A nanobody against Mini-ribonuclease 3

How does a protein grip a surface crowded with charges that water already solvates well? Our target, Mini-ribonuclease 3 from Bacillota, poses this problem: glutamates and arginines lie intermixed along a helical face, beside a loop with both hydrophobic and acidic side chains. All structures and binding effects here are computed, and none is measured.

The target sequence is: MAEFREEILRYFPQEKADIRSYSPLPLAFLGDAVYSLIIRTAVVSRGNRQAAKLHNETKRLVSAKAQAMVGDAIQEILEPEEARIYKRGLNSNPYHHAKNQLLSDYLKATALETLCGYLYLQDQNERLLGLIREGMERAGLVD

The starting nanobody is: QVQLQESGGGLVQPGGSLRLSCAASGTDSRLFYMGWYRQAPGKERELVASISSLGTTKYAESVEGRFTISRDNVKNTLYLQMNSLKPEDTAMYYCRDNIRLSWGQGTQVTVSS

The two are predicted to dock like this:
Amino acid sequence: MAEFREEILRYFPQEKADIRSYSPLPLAFLGDAVYSLIIRTAVVSRGNRQAAKLHNETKRLVSAKAQAMVGDAIQEILEPEEARIYKRGLNSNPYHHAKNQLLSDYLKATALETLCGYLYLQDQNERLLGLIREGMERAGLVD
Amino acid sequence: QVQLQESGGGLVQPGGSLRLSCAASGTDSRLFYMGWYRQAPGKERELVASISSLGTTKYAESVEGRFTISRDNVKNTLYLQMNSLKPEDTAMYYCRDNIRLSWGQGTQVTVSS
Repeated sequence: MAEFREEILRYFPQEKADIRSYSPLPLAFLGDAVYSLIIRTAVVSRGNRQAAKLHNETKRLVSAKAQAMVGDAIQEILEPEEARIYKRGLNSNPYHHAKNQLLSDYLKATALETLCGYLYLQDQNERLLGLIREGMERAGLVD
Repeated sequence: QVQLQESGGGLVQPGGSLRLSCAASGTDSRLFYMGWYRQAPGKERELVASISSLGTTKYAESVEGRFTISRDNVKNTLYLQMNSLKPEDTAMYYCRDNIRLSWGQGTQVTVSS
């Protein structure tokens, strides 16, 4: 079966790139959308609800705080390569302003998004979905 | 947390069949992305078969057509049906939760005349 990523690239062809050489921020750029898609799919599937309710629940679950909690909760179940990718995302802003220290939540959210983008581009969707679900459950974010 | 317990191993003659079971228990024993792995003496542990949350299966080339992975979501039990067994299938067989990276303790399969 073709993965969704493969079908996207069949319709929008690009030169093949070695995703293992991608820097963290491009991966986080994509991972933000991937994580949000997972959450929005789960939220909208709870039922036909008012748009305001869907937005409020989604906002809570995609916040930097929520993503930081998920990231913290999955650390002990990351494979070594995944842990390295997460850490690279955590350290992704070497020119970050000292006076404008990002909250640890922002850095951890970026790290989680980096990992999500990486796993998605590798077609590791079962791993990706399983990690997000497990992290949310461990963090108490699943109702 | 999930605890995994394999059973169904044993001694069998070449050409025979065995069915391995892996029972999941614990606070969350749901089975989503699971695999069977094996390790022969002196060798590295290798993937035998995996099954996704949607039931998509993958097999090592050496067992394709002979082994079948399946899952019972009511009993939270993973299975490996092994047919046409060969001496080279002799190994310790392990069940793994590929999300939580949890392993069972293993069940021995020995194929000899």

Numbering runs sequentially along each chain, without an antibody scheme. Each mutant carries one replacement in the nanobody and is compared with the working design, the best so far, which at first is the starting sequence.

Problem. Would ordering L101A give us a better predicted binder than we have now?

Solution. No, a far worse one. In CDR3, L101 rests against the target's loop residues I77, L78 and E79, whereas the alanine mutant has no reliably modelled position on the target. Leucine's long hydrocarbon side chain probably covers a patch that a methyl group cannot reach. Leucine stays.

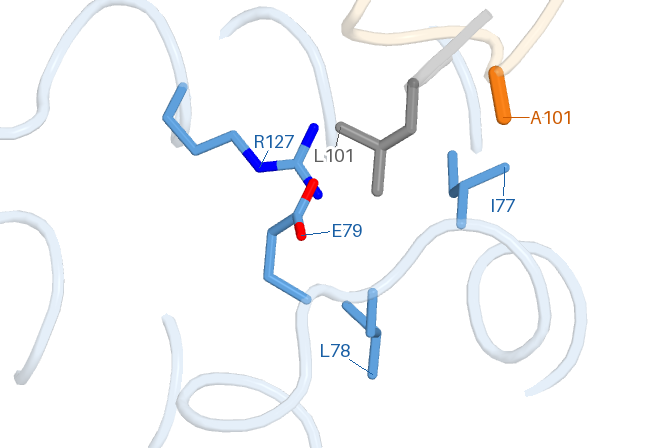
L101A near target I77, L78, E79 and R127, with the old side chain in gray, the new in orange and target residues in blue. Throughout, dashed lines are the polar contacts of just the one model drawn; only those that persist from model to model count as bonds in the text.

Problem. Does S52T improve, impair or maintain binding, by your estimate?

Solution. It likely maintains it. S52 in CDR2 lies against target E126, while threonine instead touches target E137 and hydrogen-bonds to it. One glutamate contact appears to be traded for another without net gain, so the working design is unchanged.

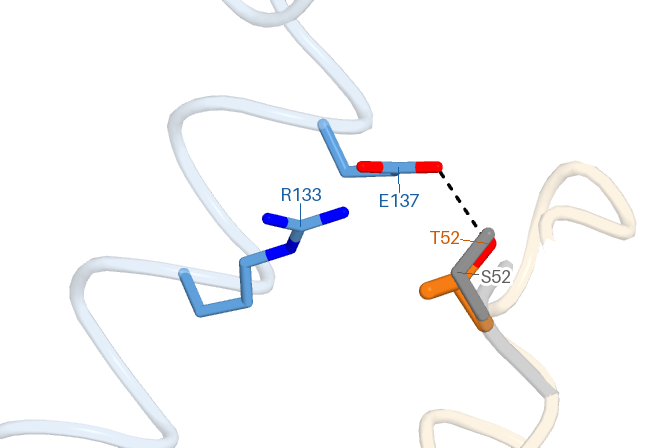
S52T with target R133 and E137, the old binder overlaid on the new pose.

Problem. May I ask whether R96G should bind worse than the working design?

Solution. Yes, it is predicted to be far worse. R96 in CDR3 forms a salt bridge with target E79. Glycine removes the side chain, and no convincing complex emerges. The lost charge pair is a plausible cause, though a looser backbone may contribute. We keep arginine.

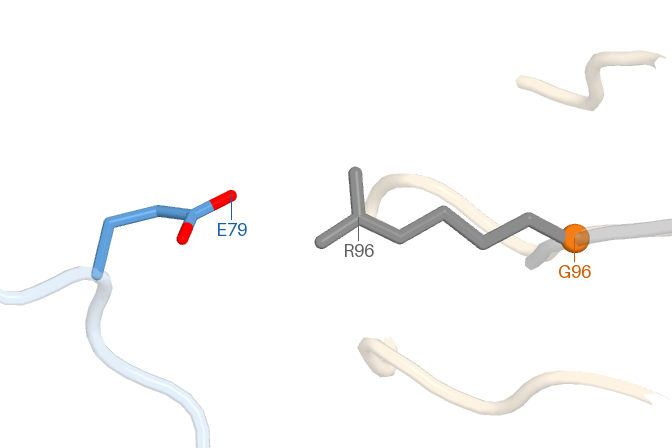
R96G with target E79, the mutant overlaid on the earlier pose.

Problem. Consider Y33M. Does it raise, lower or preserve predicted binding?

Solution. It preserves it. Y33 in CDR1 leans on target E126, but methionine meets target R133, with the nanobody docked differently. Because the whole arrangement changes, we cannot conclude that methionine does tyrosine's job. The replacement is not carried forward.

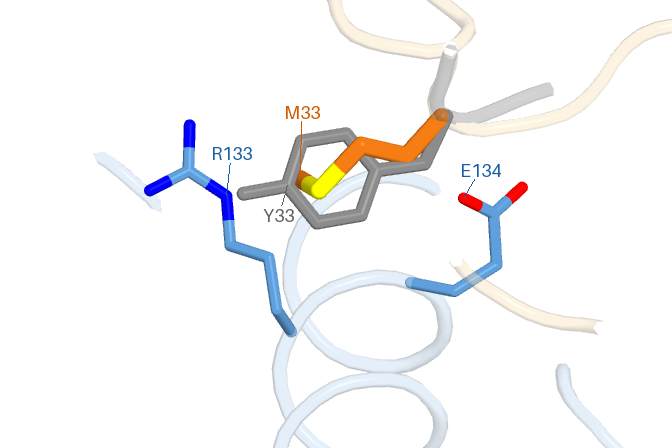
Y33M with target R133 and E134, the old binder overlaid on the new pose.

Problem. Would choosing R30Q give us a better binder?

Solution. No, the prediction is a far worse one. R30 in CDR1 makes a salt bridge with target E137, despite sitting near the like charge of target R133. With neutral glutamine, the nanobody's placement becomes uncertain. The attraction seems to be worth more than the repulsion costs, and R30 stays.

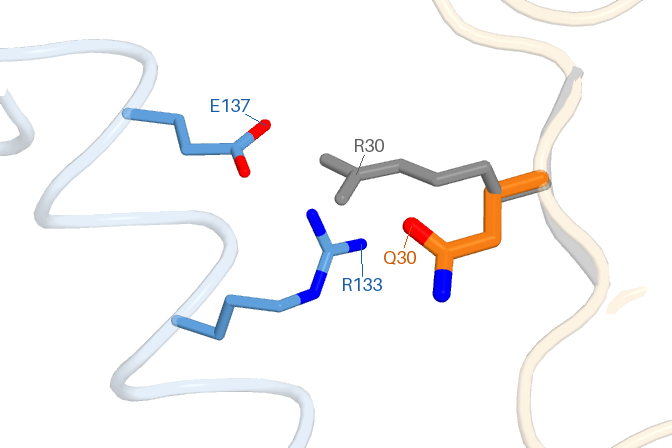
R30Q with target R133 and E137, the mutant overlaid on the earlier pose.

Problem. Would you estimate that S53P improves, impairs or maintains binding?

Solution. It likely impairs it severely. S53 in CDR2 holds target E126 through both backbone and side-chain hydrogen bonds, and the mutant yields no dependable docking. Proline has neither an amide hydrogen nor a hydroxyl, and it restricts the loop's shape, any of which could explain the loss. Serine remains.

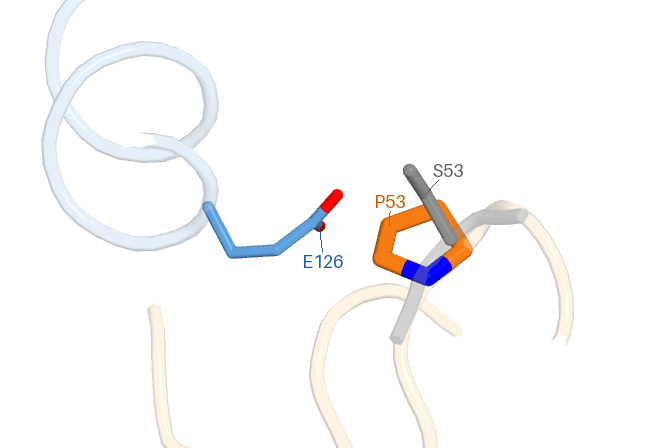
S53P with target E126, the mutant overlaid on the earlier pose.

Problem. Should I99G bind the target worse than the working design?

Solution. Yes, far worse, as computed. I99 in CDR3 makes a backbone hydrogen bond to target R127 and lies over target G130. The mutant cannot be placed with confidence. Since G130 has no side chain, it probably leaves a hollow on the helix that isoleucine fills and glycine cannot. We keep I99.

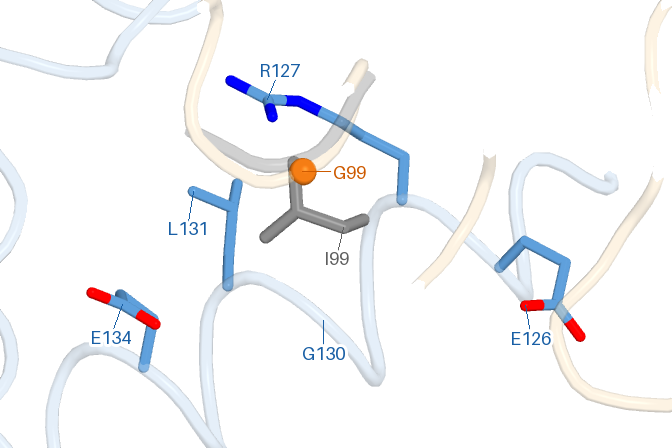
I99G with target E126, R127, G130, L131 and E134, the mutant overlaid on the earlier pose.

Problem. Consider D28P. Is predicted binding raised, lowered or preserved?

Solution. It is preserved. D28 in CDR1 puts a negative charge near target E134 and E137. Proline removes that charge and touches E137, but the salt bridge from nanobody R30 to E137 disappears. Gain and loss may cancel, and the working design stands.

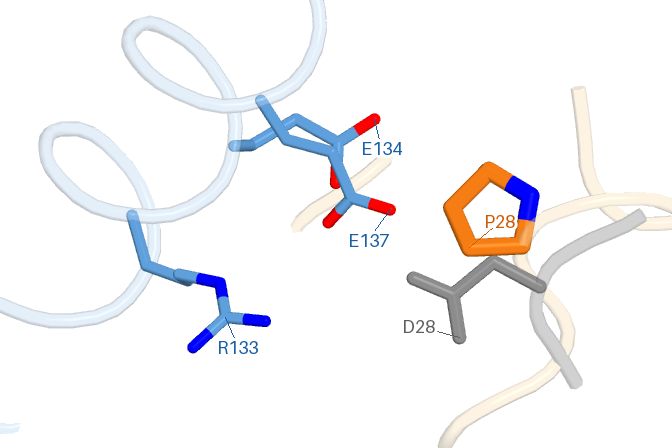
D28P with target R133, E134 and E137.

Problem. Would ordering Y33F get us a better binder?

Solution. No, we expect an equivalent one. Phenylalanine rests on target E126 just as tyrosine does, suggesting that the hydroxyl adds little at this CDR1 position. Tyrosine stays.

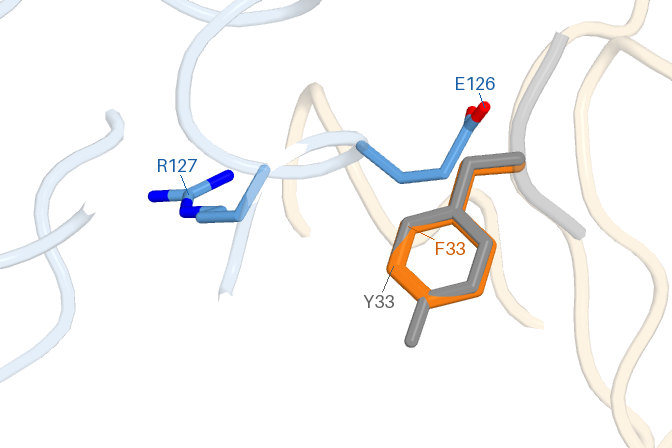
Y33F with target E126 and R127.

Problem. What is your estimate for F32R: is binding improved, impaired or maintained?

Solution. It is likely improved. F32 in CDR1 lies against target R133. Arginine brings a like charge near that residue, but also forms a salt bridge with target E137. Its long, flexible side chain apparently reaches the carboxylate well enough to outweigh the repulsion. F32R joins the working design.

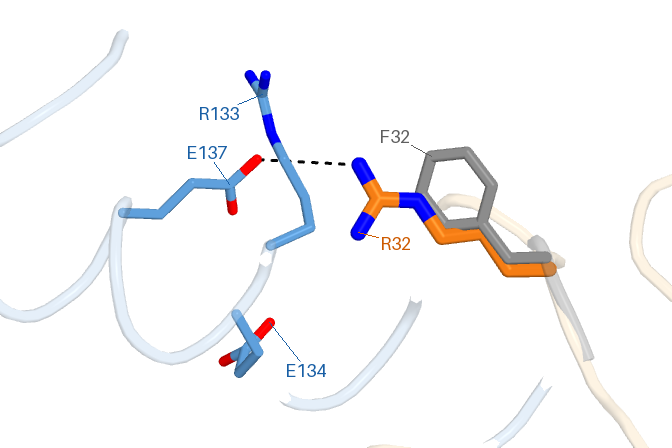
F32R with target R133, E134 and E137.

Problem. Should S52G bind worse than this new working design?

Solution. No, it is predicted to bind better. Serine sits against target E126, while glycine only grazes it, so the contacts at this position do not explain the gain. Extra backbone freedom in CDR2 is one possibility. S52G is carried forward, and in this design nanobody R32 pairs with target E134.

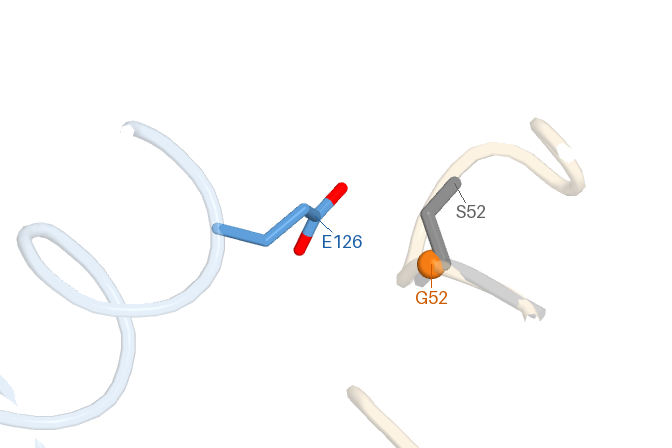
S52G with target E126.

Problem. Consider L101N. Does it raise, lower or preserve modelled binding?

Solution. It lowers it greatly. Where leucine nestles against target I77, L78 and E79, asparagine merely brushes I77 and E79. Taken with the alanine mutant, this suggests that the loop calls for both reach and hydrophobic character. We retain L101.

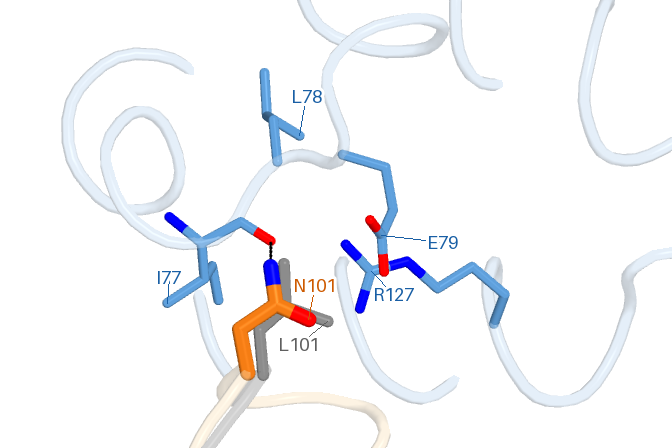
L101N with target I77, L78, E79 and R127.

Problem. Would S53N give us a better binder than we have now?

Solution. No, the prediction is about the same. Asparagine keeps the backbone hydrogen bond to target E126 but loses the side-chain one, while nanobody R32 switches its salt bridge from target E134 to E137. Set beside proline, this suggests that the backbone matters more than the hydroxyl. S53 stays.

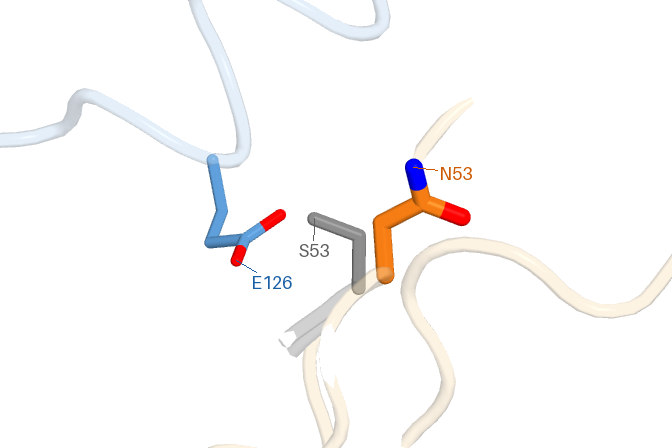
S53N with target E126.

Problem. Do you expect R96D to improve, impair or maintain binding?

Solution. It likely impairs it greatly. Aspartate puts a negative charge where arginine pairs with target E79, and no trustworthy bound arrangement is found. Removing and reversing the charge both fare badly, which points to the salt bridge as an anchor. R96 is kept.

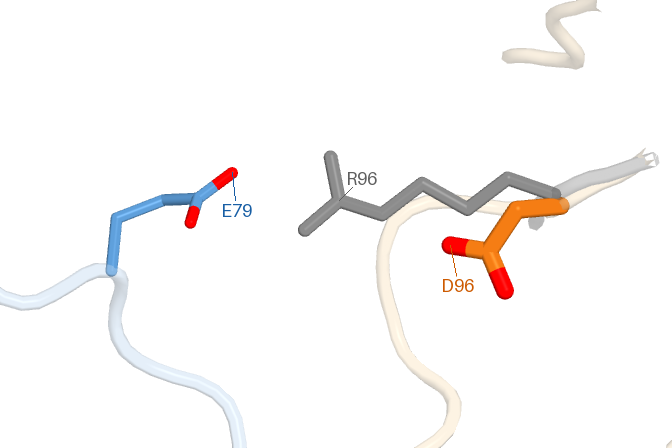
R96D with target E79, the mutant overlaid on the earlier pose.

Problem. May I ask whether N98V should bind worse than the working design?

Solution. Yes, it is computed to be far worse. N98 in CDR3 makes a backbone hydrogen bond to target R127, and with valine the docking becomes unreliable. Valine could in principle make that bond too, so the contact alone is no explanation. Its branched side chain may disfavor the loop's bound shape. Asparagine remains.

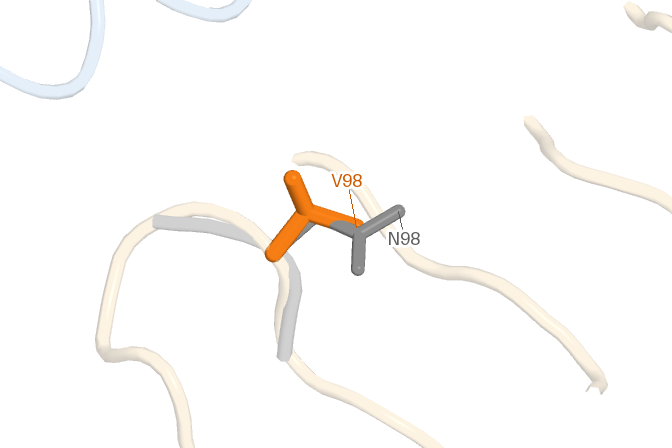
N98V overlaid on the earlier pose, with no target residue near enough to draw.

Problem. Consider R100K. Does predicted binding rise, fall or hold?

Solution. It rises. R100 in CDR3 lies along target E134 and forms a salt bridge with it, but is also close to target R138. Lysine still touches E134, without the bridge or the close approach to R138. Nanobody R32 also no longer crowds target R133. Relief of these repulsions may outweigh the lost bridge, especially as R32 still pairs with E134. R100K joins the working design.

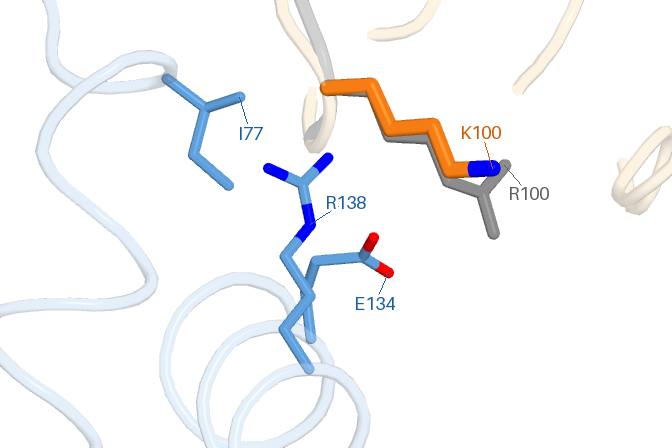
R100K with target I77, E134 and R138.

Problem. Would ordering R32D give us a better binder?

Solution. No, we predict a far worse one. R32's salt bridge to target E134 is lost, and the nanobody docks differently, with aspartate only skimming target I77 and R138. A carboxylate is probably unwelcome beside the glutamates of this helix. Arginine stays.

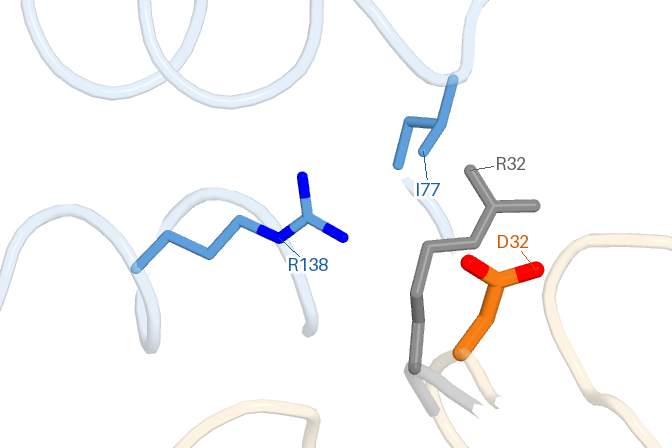
R32D with target I77 and R138, the old binder overlaid on the new pose.

The best design overall carries F32R, S52G and R100K. It is predicted to bind far better than the starting nanobody, although confidence in its modelled interface is only moderate.

Its sequence is: QVQLQESGGGLVQPGGSLRLSCAASGTDSRLRYMGWYRQAPGKERELVASIGSLGTTKYAESVEGRFTISRDNVKNTLYLQMNSLKPEDTAMYYCRDNIKLSWGQGTQVTVSS

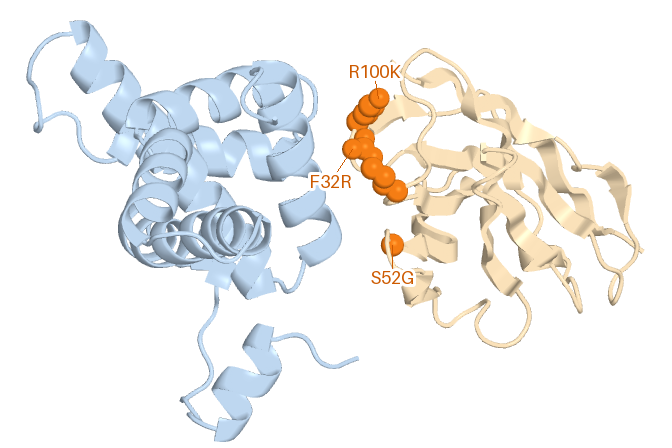
The final complex, with the target in pale blue, the nanobody in pale orange and side chains that differ from the start as orange spheres.

What, then, does this target want from a binder? The predictions favor long, positive side chains facing its glutamates: nanobody R30 with target E137, R32 with target E134, and R96 with target E79. Placement matters, because the target's own arginines lie close by, and at nanobody position 100 lysine is favored over arginine even without a salt bridge.

They also favor substantial hydrophobic side chains in CDR3, with I99 over target G130 and L101 on the target loop from I77 to E79. Backbone hydrogen bonds complete the interface, from nanobody S53 to target E126 and from nanobody N98 and I99 to target R127. Glycine is preferred at nanobody position 52, while positions 28 and 33 tolerate the replacements tried, and 53 accepts asparagine.

In the nanobody, the predictions argue against neutralizing R30 or R96, putting an acid at 32 or 96, shrinking I99 or L101, making 101 polar, and introducing proline at 53 or valine at 98.